The target is large ribosomal subunit protein uL24 from the PVC group, possibly a single domain of it.

Target sequence: MKMHVKRGDTVLVLSGADAGKTGKVLQVFPSQARAIVEGIRQVTRHLRKSQDYPKGAIIKKEAPLHVSKLKRQASAAKSVPPRPEKKAK

Starting antibody Fv, with heavy (HC) and light (LC) chains each numbered sequentially: VH: EVQLVESGGGVVQPGGSLRLSCAASGFTLSERNMHWVRQAPGKGLEWVSVIIAKVALAYYADSVKGRFSISRDDSKNSLYLQMNSLRTEDTALYYCAKRSYYEDEETGEESDTLDVWGQGTTVTVSS VL: QSVLTQPPSASGTPGQRVTISCSGSSSNLGDDGINWYQQLPGTAPKLLIYSNNKRPSGVPDRFSGSKSGTSASLAISGLQSEDEADYYCAALEDGIQWVFGGGTKLTVL

Predicted complex (target, then binder):
Amino acid sequence: MKMHVKRGDTVLVLSGADAGKTGKVLQVFPSQARAIVEGIRQVTRHLRKSQDYPKGAIIKKEAPLHVSKLKRQASAAKSVPPRPEKKAK
Amino acid sequence: EVQLVESGGGVVQPGGSLRLSCAASGFTLSERNMHWVRQAPGKGLEWVSVIIAKVALAYYADSVKGRFSISRDDSKNSLYLQMNSLRTEDTALYYCAKRSYYEDEETGEESDTLDVWGQGTTVTVSS
Amino acid sequence: QSVLTQPPSASGTPGQRVTISCSGSSSNLGDDGINWYQQLPGTAPKLLIYSNNKRPSGVPDRFSGSKSGTSASLAISGLQSEDEADYYCAALEDGIQWVFGGGTKLTVL
Repeated sequence: MKMHVKRGDTVLVLSGADAGKTGKVLQVFPSQARAIVEGIRQVTRHLRKSQDYPKGAIIKKEAPLHVSKLKRQASAAKSVPPRPEKKAK
Repeated sequence: EVQLVESGGGVVQPGGSLRLSCAASGFTLSERNMHWVRQAPGKGLEWVSVIIAKVALAYYADSVKGRFSISRDDSKNSLYLQMNSLRTEDTALYYCAKRSYYEDEETGEESDTLDVWGQGTTVTVSS
Repeated sequence: QSVLTQPPSASGTPGQRVTISCSGSSSNLGDDGINWYQQLPGTAPKLLIYSNNKRPSGVPDRFSGSKSGTSASLAISGLQSEDEADYYCAALEDGIQWVFGGGTKLTVL
């Protein structure tokens, strides 16, 4: 799969519980043809107690998804902002 | 139980129009990517169109672009295919199909499938 | 619209193992999982295999799938008369469009 997205692009998500949502590409992994998209495919992590988290933590972190599941939004910054989606399953 | 039921097929002349319906039960249709797939008599499966979950964005096969329009009505939990400027090569059994997403827990690999299909509705375009 | 290549027919006798091949490109089979559908005469397609080698609930384990690069294979072991059907491979291209193989008519002799 050719990389058609880059960091900073606004993309539409085409698969999964987040299908129909848009977000900004935070990171790309060209060798894997994957990208991390802000607010998309969030995975709940249970962190143990550590120096940074003395009481432990429950955090959400975006998991990468394959770029074939993303469609680049042309010039979306000149139009309506991406709509957040609260009901992802 | 997840079910899809197509209707609205019929016999029309070339240049005519027809509207297909697909009633969904057992899931919220607007939260899924929904597809139309057709099968000409004695032929294989051909993808026609998709409407993207939660938004009104749609994509079409080149062979139907500009003539067909996919839509949904959330209040009726139903999918539609408006077919205009019909041609004899549009003669087929038309299926609606639900797209589902699977993730392998060990590898993180994602895949999509059309897991539920309706029985189809027949469209015949003949002069 | 891209296509996946399947042999137009295959045959076997009850109890035998039959394989059906499917060839694609890097834009579909190289990047995405393959699905297999069984279509019995007069019926809608039924999902048989997804994600290359996974079976939905209710599909017997004598059906198996594999993928290597841009090639995929469906294997049916312990062939039975009810397996006589058309079989299609399919893949999602660009997250948008489905690409189907031309179908393989399986005859059980």

All structures and binding outcomes here are computed predictions; none comes from an experiment.

## Variant 1

What does LC I96→T do in CDR-L3? The swap is predicted to be harmless. Threonine rests against target L14 as isoleucine did, so a smaller, more polar side chain seems sufficient. The starting design remains the current lead.

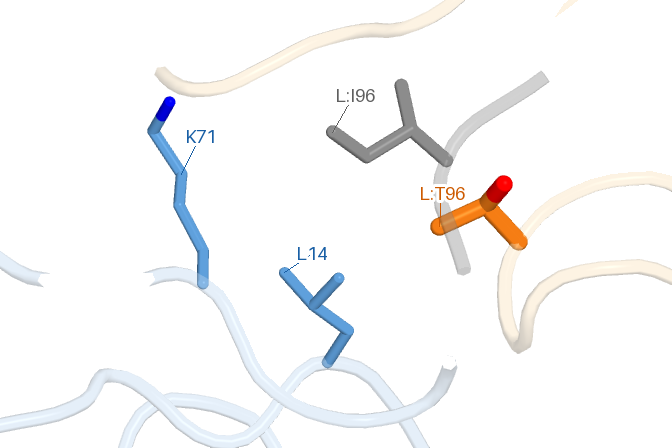
LC I96→T near target L14 and K71, with the old side chain gray, the new one orange and target residues blue. Here and below, any dashes link polar atoms that lie close in one sampled model; the description keeps to bonds found in a majority of the models.

## Variant 2

How does HC N33→D fare in CDR-H1? Predicted affinity falls sharply. Asparagine hydrogen-bonds to the backbone of target L14, whereas the variant cannot be placed reliably. Aspartate has a similar shape but lacks the amide's hydrogen-bond donor, which probably matters here.

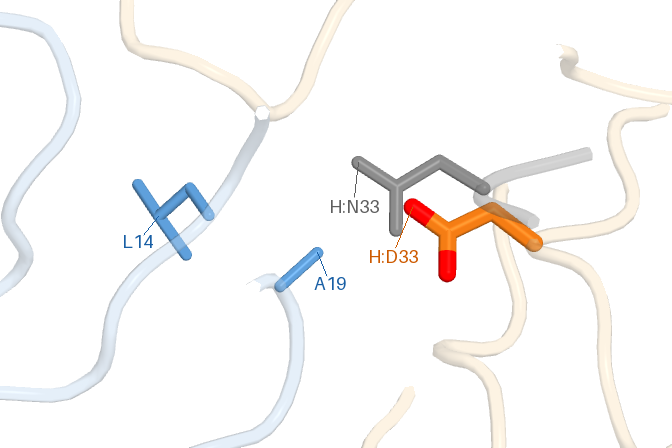
HC N33→D beside target L14 and A19.

## Variant 3

What follows from HC Y101→K + LC L92→D + LC G95→D? The combination is far inferior by the score, and no dependable pose emerges. HC Y101 lay against target S15 and G16, LC L92 grazed target S15 and K69, and LC G95 grazed target L14 and S68. Three new charges may fit poorly there, but no single swap can be blamed.

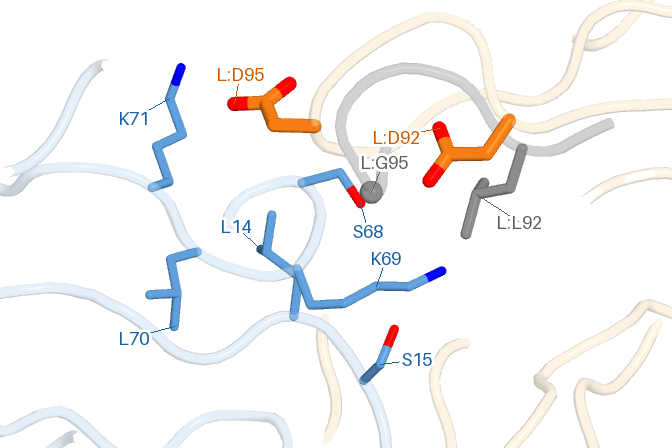
LC G95→D and LC L92→D, laid onto the earlier pose near target L14, S15, S68 and K69.

## Variant 4

Does HC L57→E in CDR-H2 matter? Predicted affinity rises, making this the current lead. Leucine only brushed target L12, while glutamate packs against it. Elsewhere, HC K54 no longer sits close to the like-charged target K21. Better packing and less repulsion may both contribute.

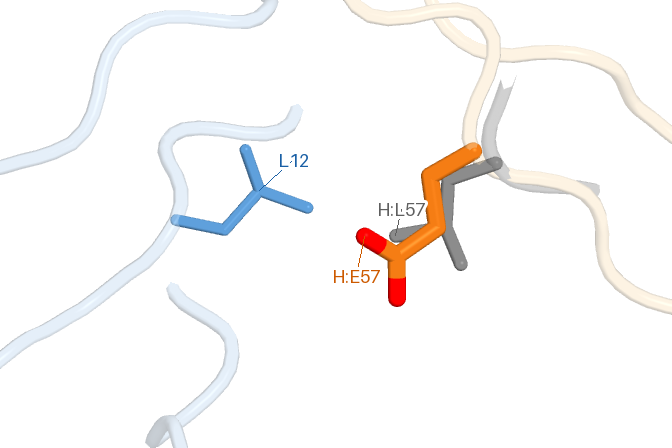
HC L57→E beside target L12.

## Variant 5

What comes of HC T113→F in CDR-H3? The score hardly moves, and the lead stands. Neither side chain keeps contact with the target, so the added ring apparently has nothing to grip.

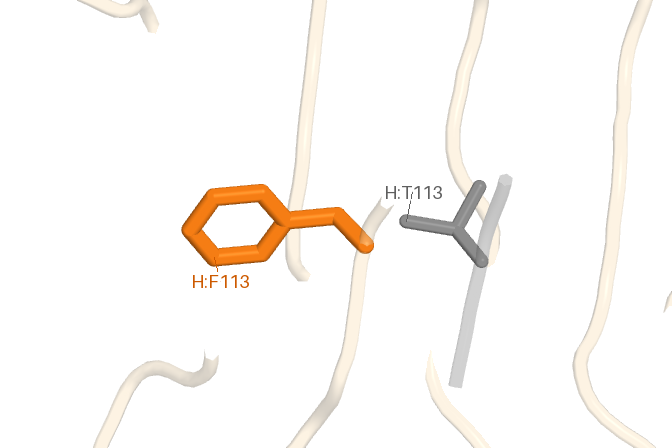
HC T113→F, with no target residue close enough to draw.

## Variant 6

And its neighbor, HC D112→W? This is predicted to be very harmful. Aspartate hydrogen-bonds to target S15 and forms a salt bridge with target K69; with tryptophan, the pose becomes uncertain. A bulky, neutral ring cannot pair with lysine's charge in that way and may also crowd the site.

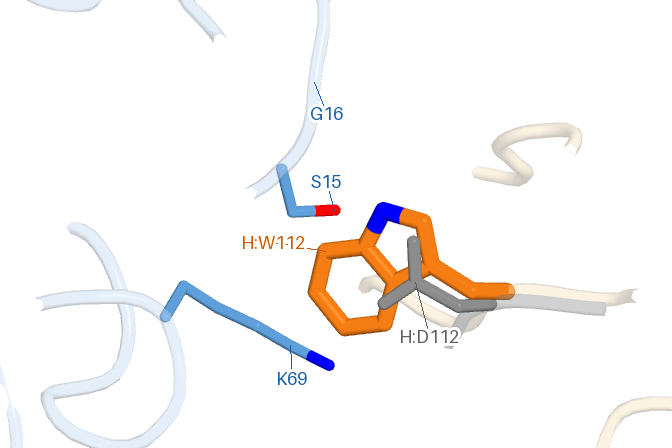
HC D112→W, laid onto the earlier pose near target S15, G16 and K69.

## Variant 7

What happens with HC Y101→E in CDR-H3? Predicted affinity falls steeply, and the model finds no convincing placement. Tyrosine's ring lay against target S15 and G16. That small-residue loop probably suits a flat, neutral partner, which would also fit the result of the lysine-containing variant 3.

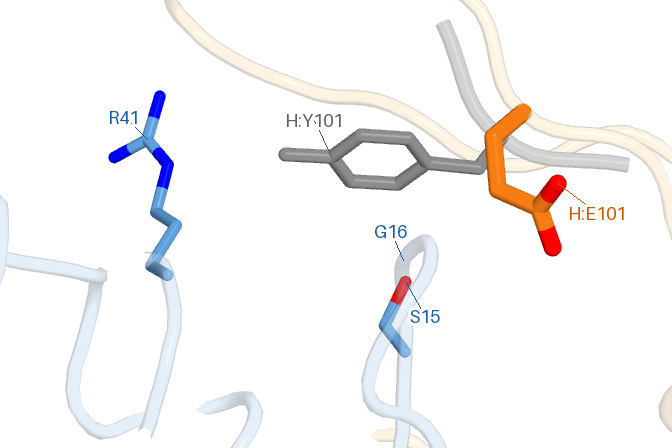
HC Y101→E, laid onto the earlier pose near target S15, G16 and R41.

## Variant 8

How does LC S27→P in CDR-L1 compare? It is predicted to be harmless, though it is not adopted. Neither serine nor proline steadily touches the target, and the loop seems to tolerate a stiffer backbone.

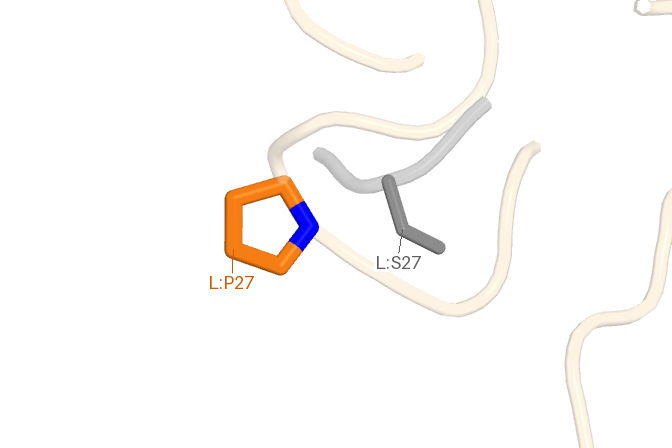
LC S27→P, with the old binder laid onto the new pose and no target residue nearby.

## Variant 9

What is the effect of HC G108→S in CDR-H3? Predicted affinity stays level, so the lead is kept. Glycine only skims target R34 in the current lead, while serine hydrogen-bonds to target R41 through its backbone. Glycine made that bond in the starting design, so it needs no side chain.

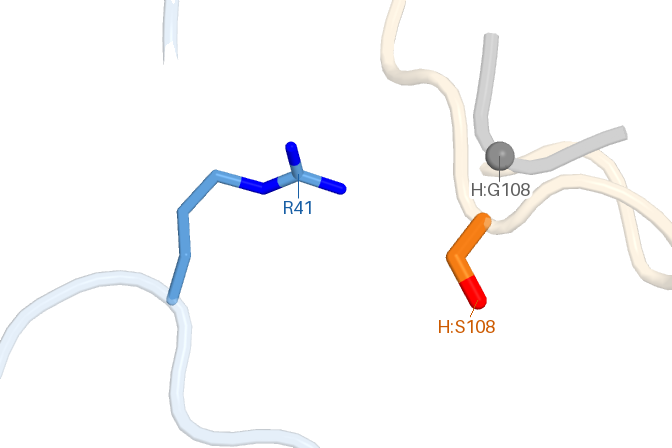
HC G108→S near target R41, with the old binder laid onto the new pose.

## Variant 10

Where does HC I52→L in CDR-H2 leave the design? It is far inferior by the score. Isoleucine packs against target L14, but leucine only grazes target L12 and L14. The two are equal in size, so the position of the branch probably governs the fit.

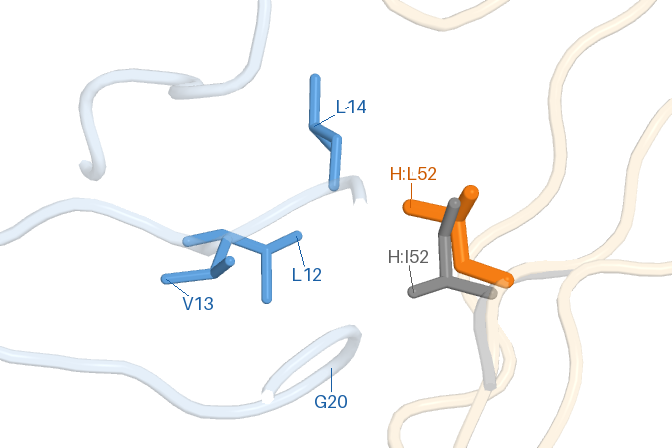
HC I52→L near target L12, V13, L14 and G20.

## Variant 11

What does HC R99→Q in CDR-H3 bring? The swap is predicted to be helpful and gives a new lead, which retains HC E57. Arginine's hydrogen bond to the backbone of target L14 disappears, and glutamine merely brushes target S15. The pose shifts, however: HC E57 gains a salt bridge with target K71, HC Y59 moves from target K71 to L14, and HC Y101 reaches target A17. Shedding a long, positive side chain may let the binder settle better against this basic target.

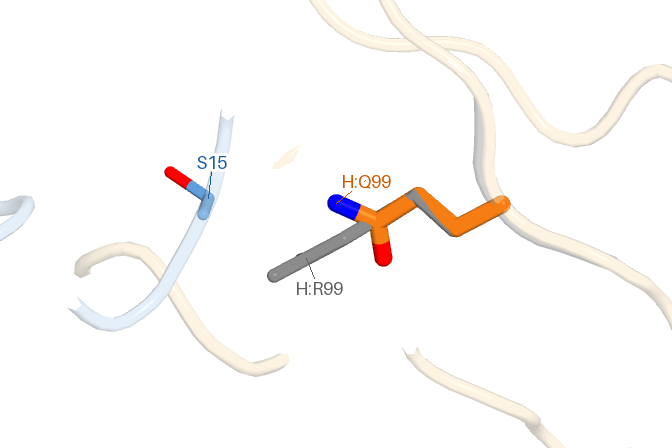
HC R99→Q near target S15, with the old binder laid onto the new pose.

## Variant 12

Does HC A56→T in CDR-H2 make a difference? By the score, essentially none, and the lead is unchanged. Neither residue holds a contact with the target, so the extra methyl and hydroxyl seem to go unused.

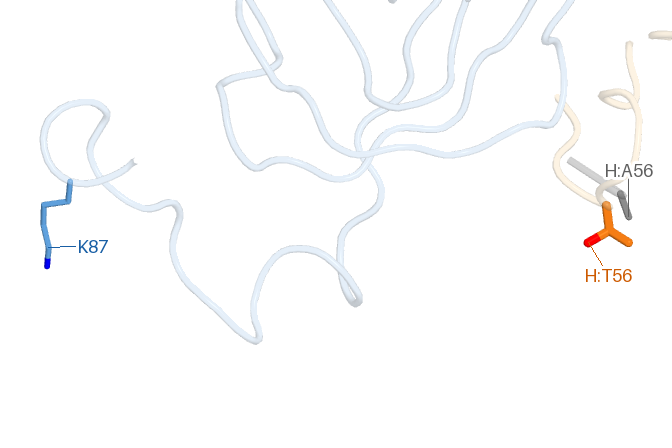
HC A56→T, shown with target K87.

## Variant 13

How does HC K54→R + LC D31→A + LC I96→T perform? It is superior by the score, and all three swaps enter the current lead. In CDR-H2, HC R54 keeps lysine's hydrogen bond to the backbone of target A19 and packs on target K21 instead of G20, despite the like charge. In CDR-L1, LC A31 loses aspartate's hydrogen bond to target H66 but still rests against it. LC T96 preserves the contact with target L14.

Elsewhere, HC V55 regains target G20, and the backbone of HC E110 bonds to target K69. Credit cannot be assigned, although LC I96→T alone was neutral earlier.

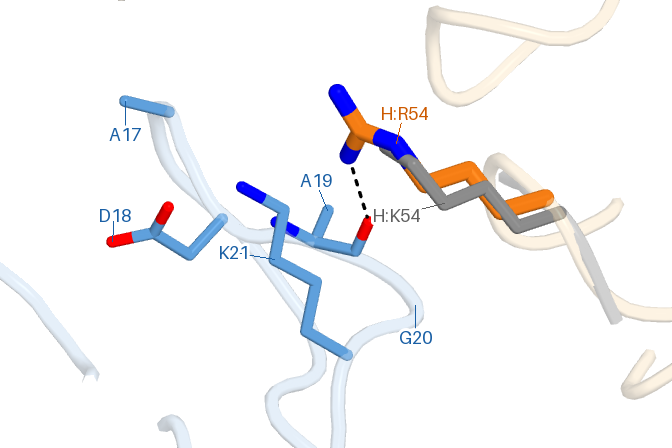
HC K54→R beside target A17, D18, A19, G20 and K21.

## Variant 14

What about HC Y59→H in CDR-H2? Predicted affinity is about the same, and the lead keeps tyrosine. Histidine gives up tyrosine's packing on target L14, while HC E57 shifts its packing from target L12 to K71. The tyrosine contact therefore looks dispensable.

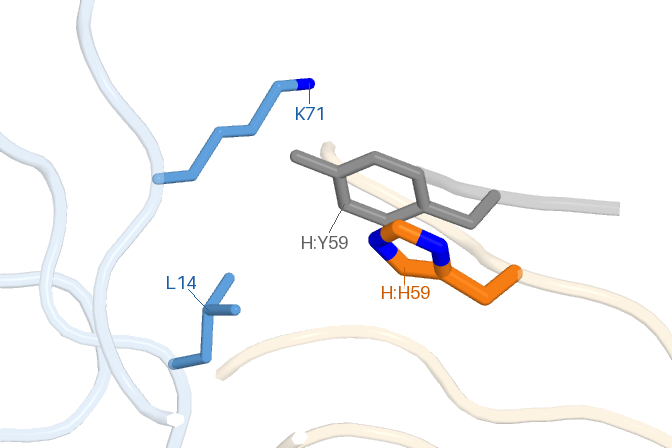
HC Y59→H near target L14 and K71.

## Variant 15

What results from HC N33→M in CDR-H1? The swap is predicted to be harmful. Methionine packs against target L14 and A19 but forfeits the hydrogen bond to the L14 backbone. As with aspartate, the missing amide is a likely cause, and hydrophobic contact does not appear to make up for it.

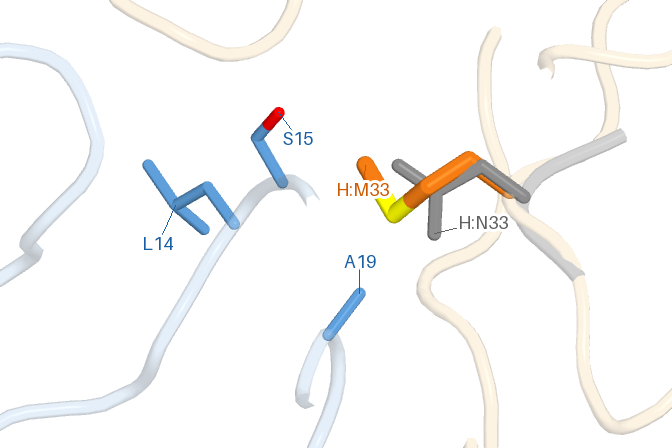
HC N33→M near target L14, S15 and A19.

## Variant 16

How does HC I52→L + HC R54→I + LC D32→E turn out? Predicted affinity falls, and the lead stays. HC L52 packs on target L14, which isoleucine only grazes in this lead. HC I54 lies against target G20 and K21 but loses the bond to the target's A19 backbone. In CDR-L1, the longer LC E32 loses aspartate's salt bridge with target K69. The lost polar contacts may matter, but HC I52→L was already harmful alone, so the cause is unresolved.

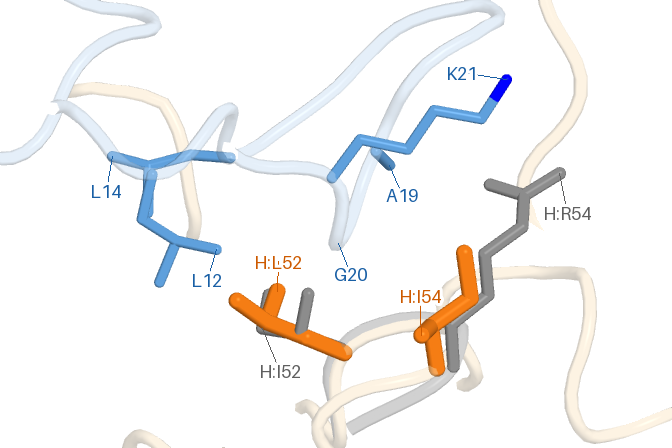
HC R54→I and HC I52→L near target L12, L14, A19, G20 and K21, with the old binder laid onto the new pose.

## What the target wants

The best design is variant 13, carrying HC K54→R + HC L57→E + HC R99→Q + LC D31→A + LC I96→T. It is far superior to the start by the score, and its interface is modelled with confidence.

Final sequence: VH: EVQLVESGGGVVQPGGSLRLSCAASGFTLSERNMHWVRQAPGKGLEWVSVIIARVAEAYYADSVKGRFSISRDDSKNSLYLQMNSLRTEDTALYYCAKQSYYEDEETGEESDTLDVWGQGTTVTVSS VL: QSVLTQPPSASGTPGQRVTISCSGSSSNLGADGINWYQQLPGTAPKLLIYSNNKRPSGVPDRFSGSKSGTSASLAISGLQSEDEADYYCAALEDGTQWVFGGGTKLTVL

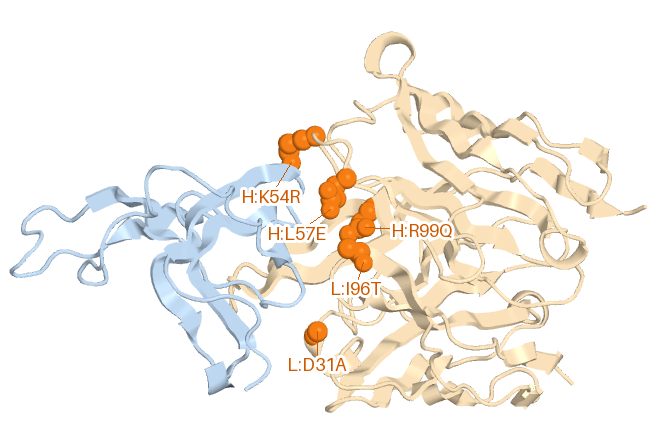
The final complex, with the target pale blue, the binder pale orange and side chains that differ from the start as orange spheres.

The predictions favor a close fit along the target's L14–G20 stretch: an amide at HC 33 to bond with the backbone, isoleucine at HC 52 and an aromatic ring at HC 101. Lysine or arginine at HC 54 can reach the target's A19 backbone, and neutral glutamine is preferred to arginine at HC 99.

Around this stretch, acidic side chains meet the target's positive charges. HC E57 pairs with target K71, HC E103 and E110 with target R41, and HC D112, HC E110 and LC D32 with target K69. HC E103 and E110 were never swapped, so their importance is inferred from contacts alone.

The predictions argue against acids at HC 33 or HC 101, methionine at HC 33, leucine at HC 52 and tryptophan at HC 112. The swaps tried singly at HC 56, 59, 108 and 113 and at LC 27 and 96 are tolerated but offer no predicted gain.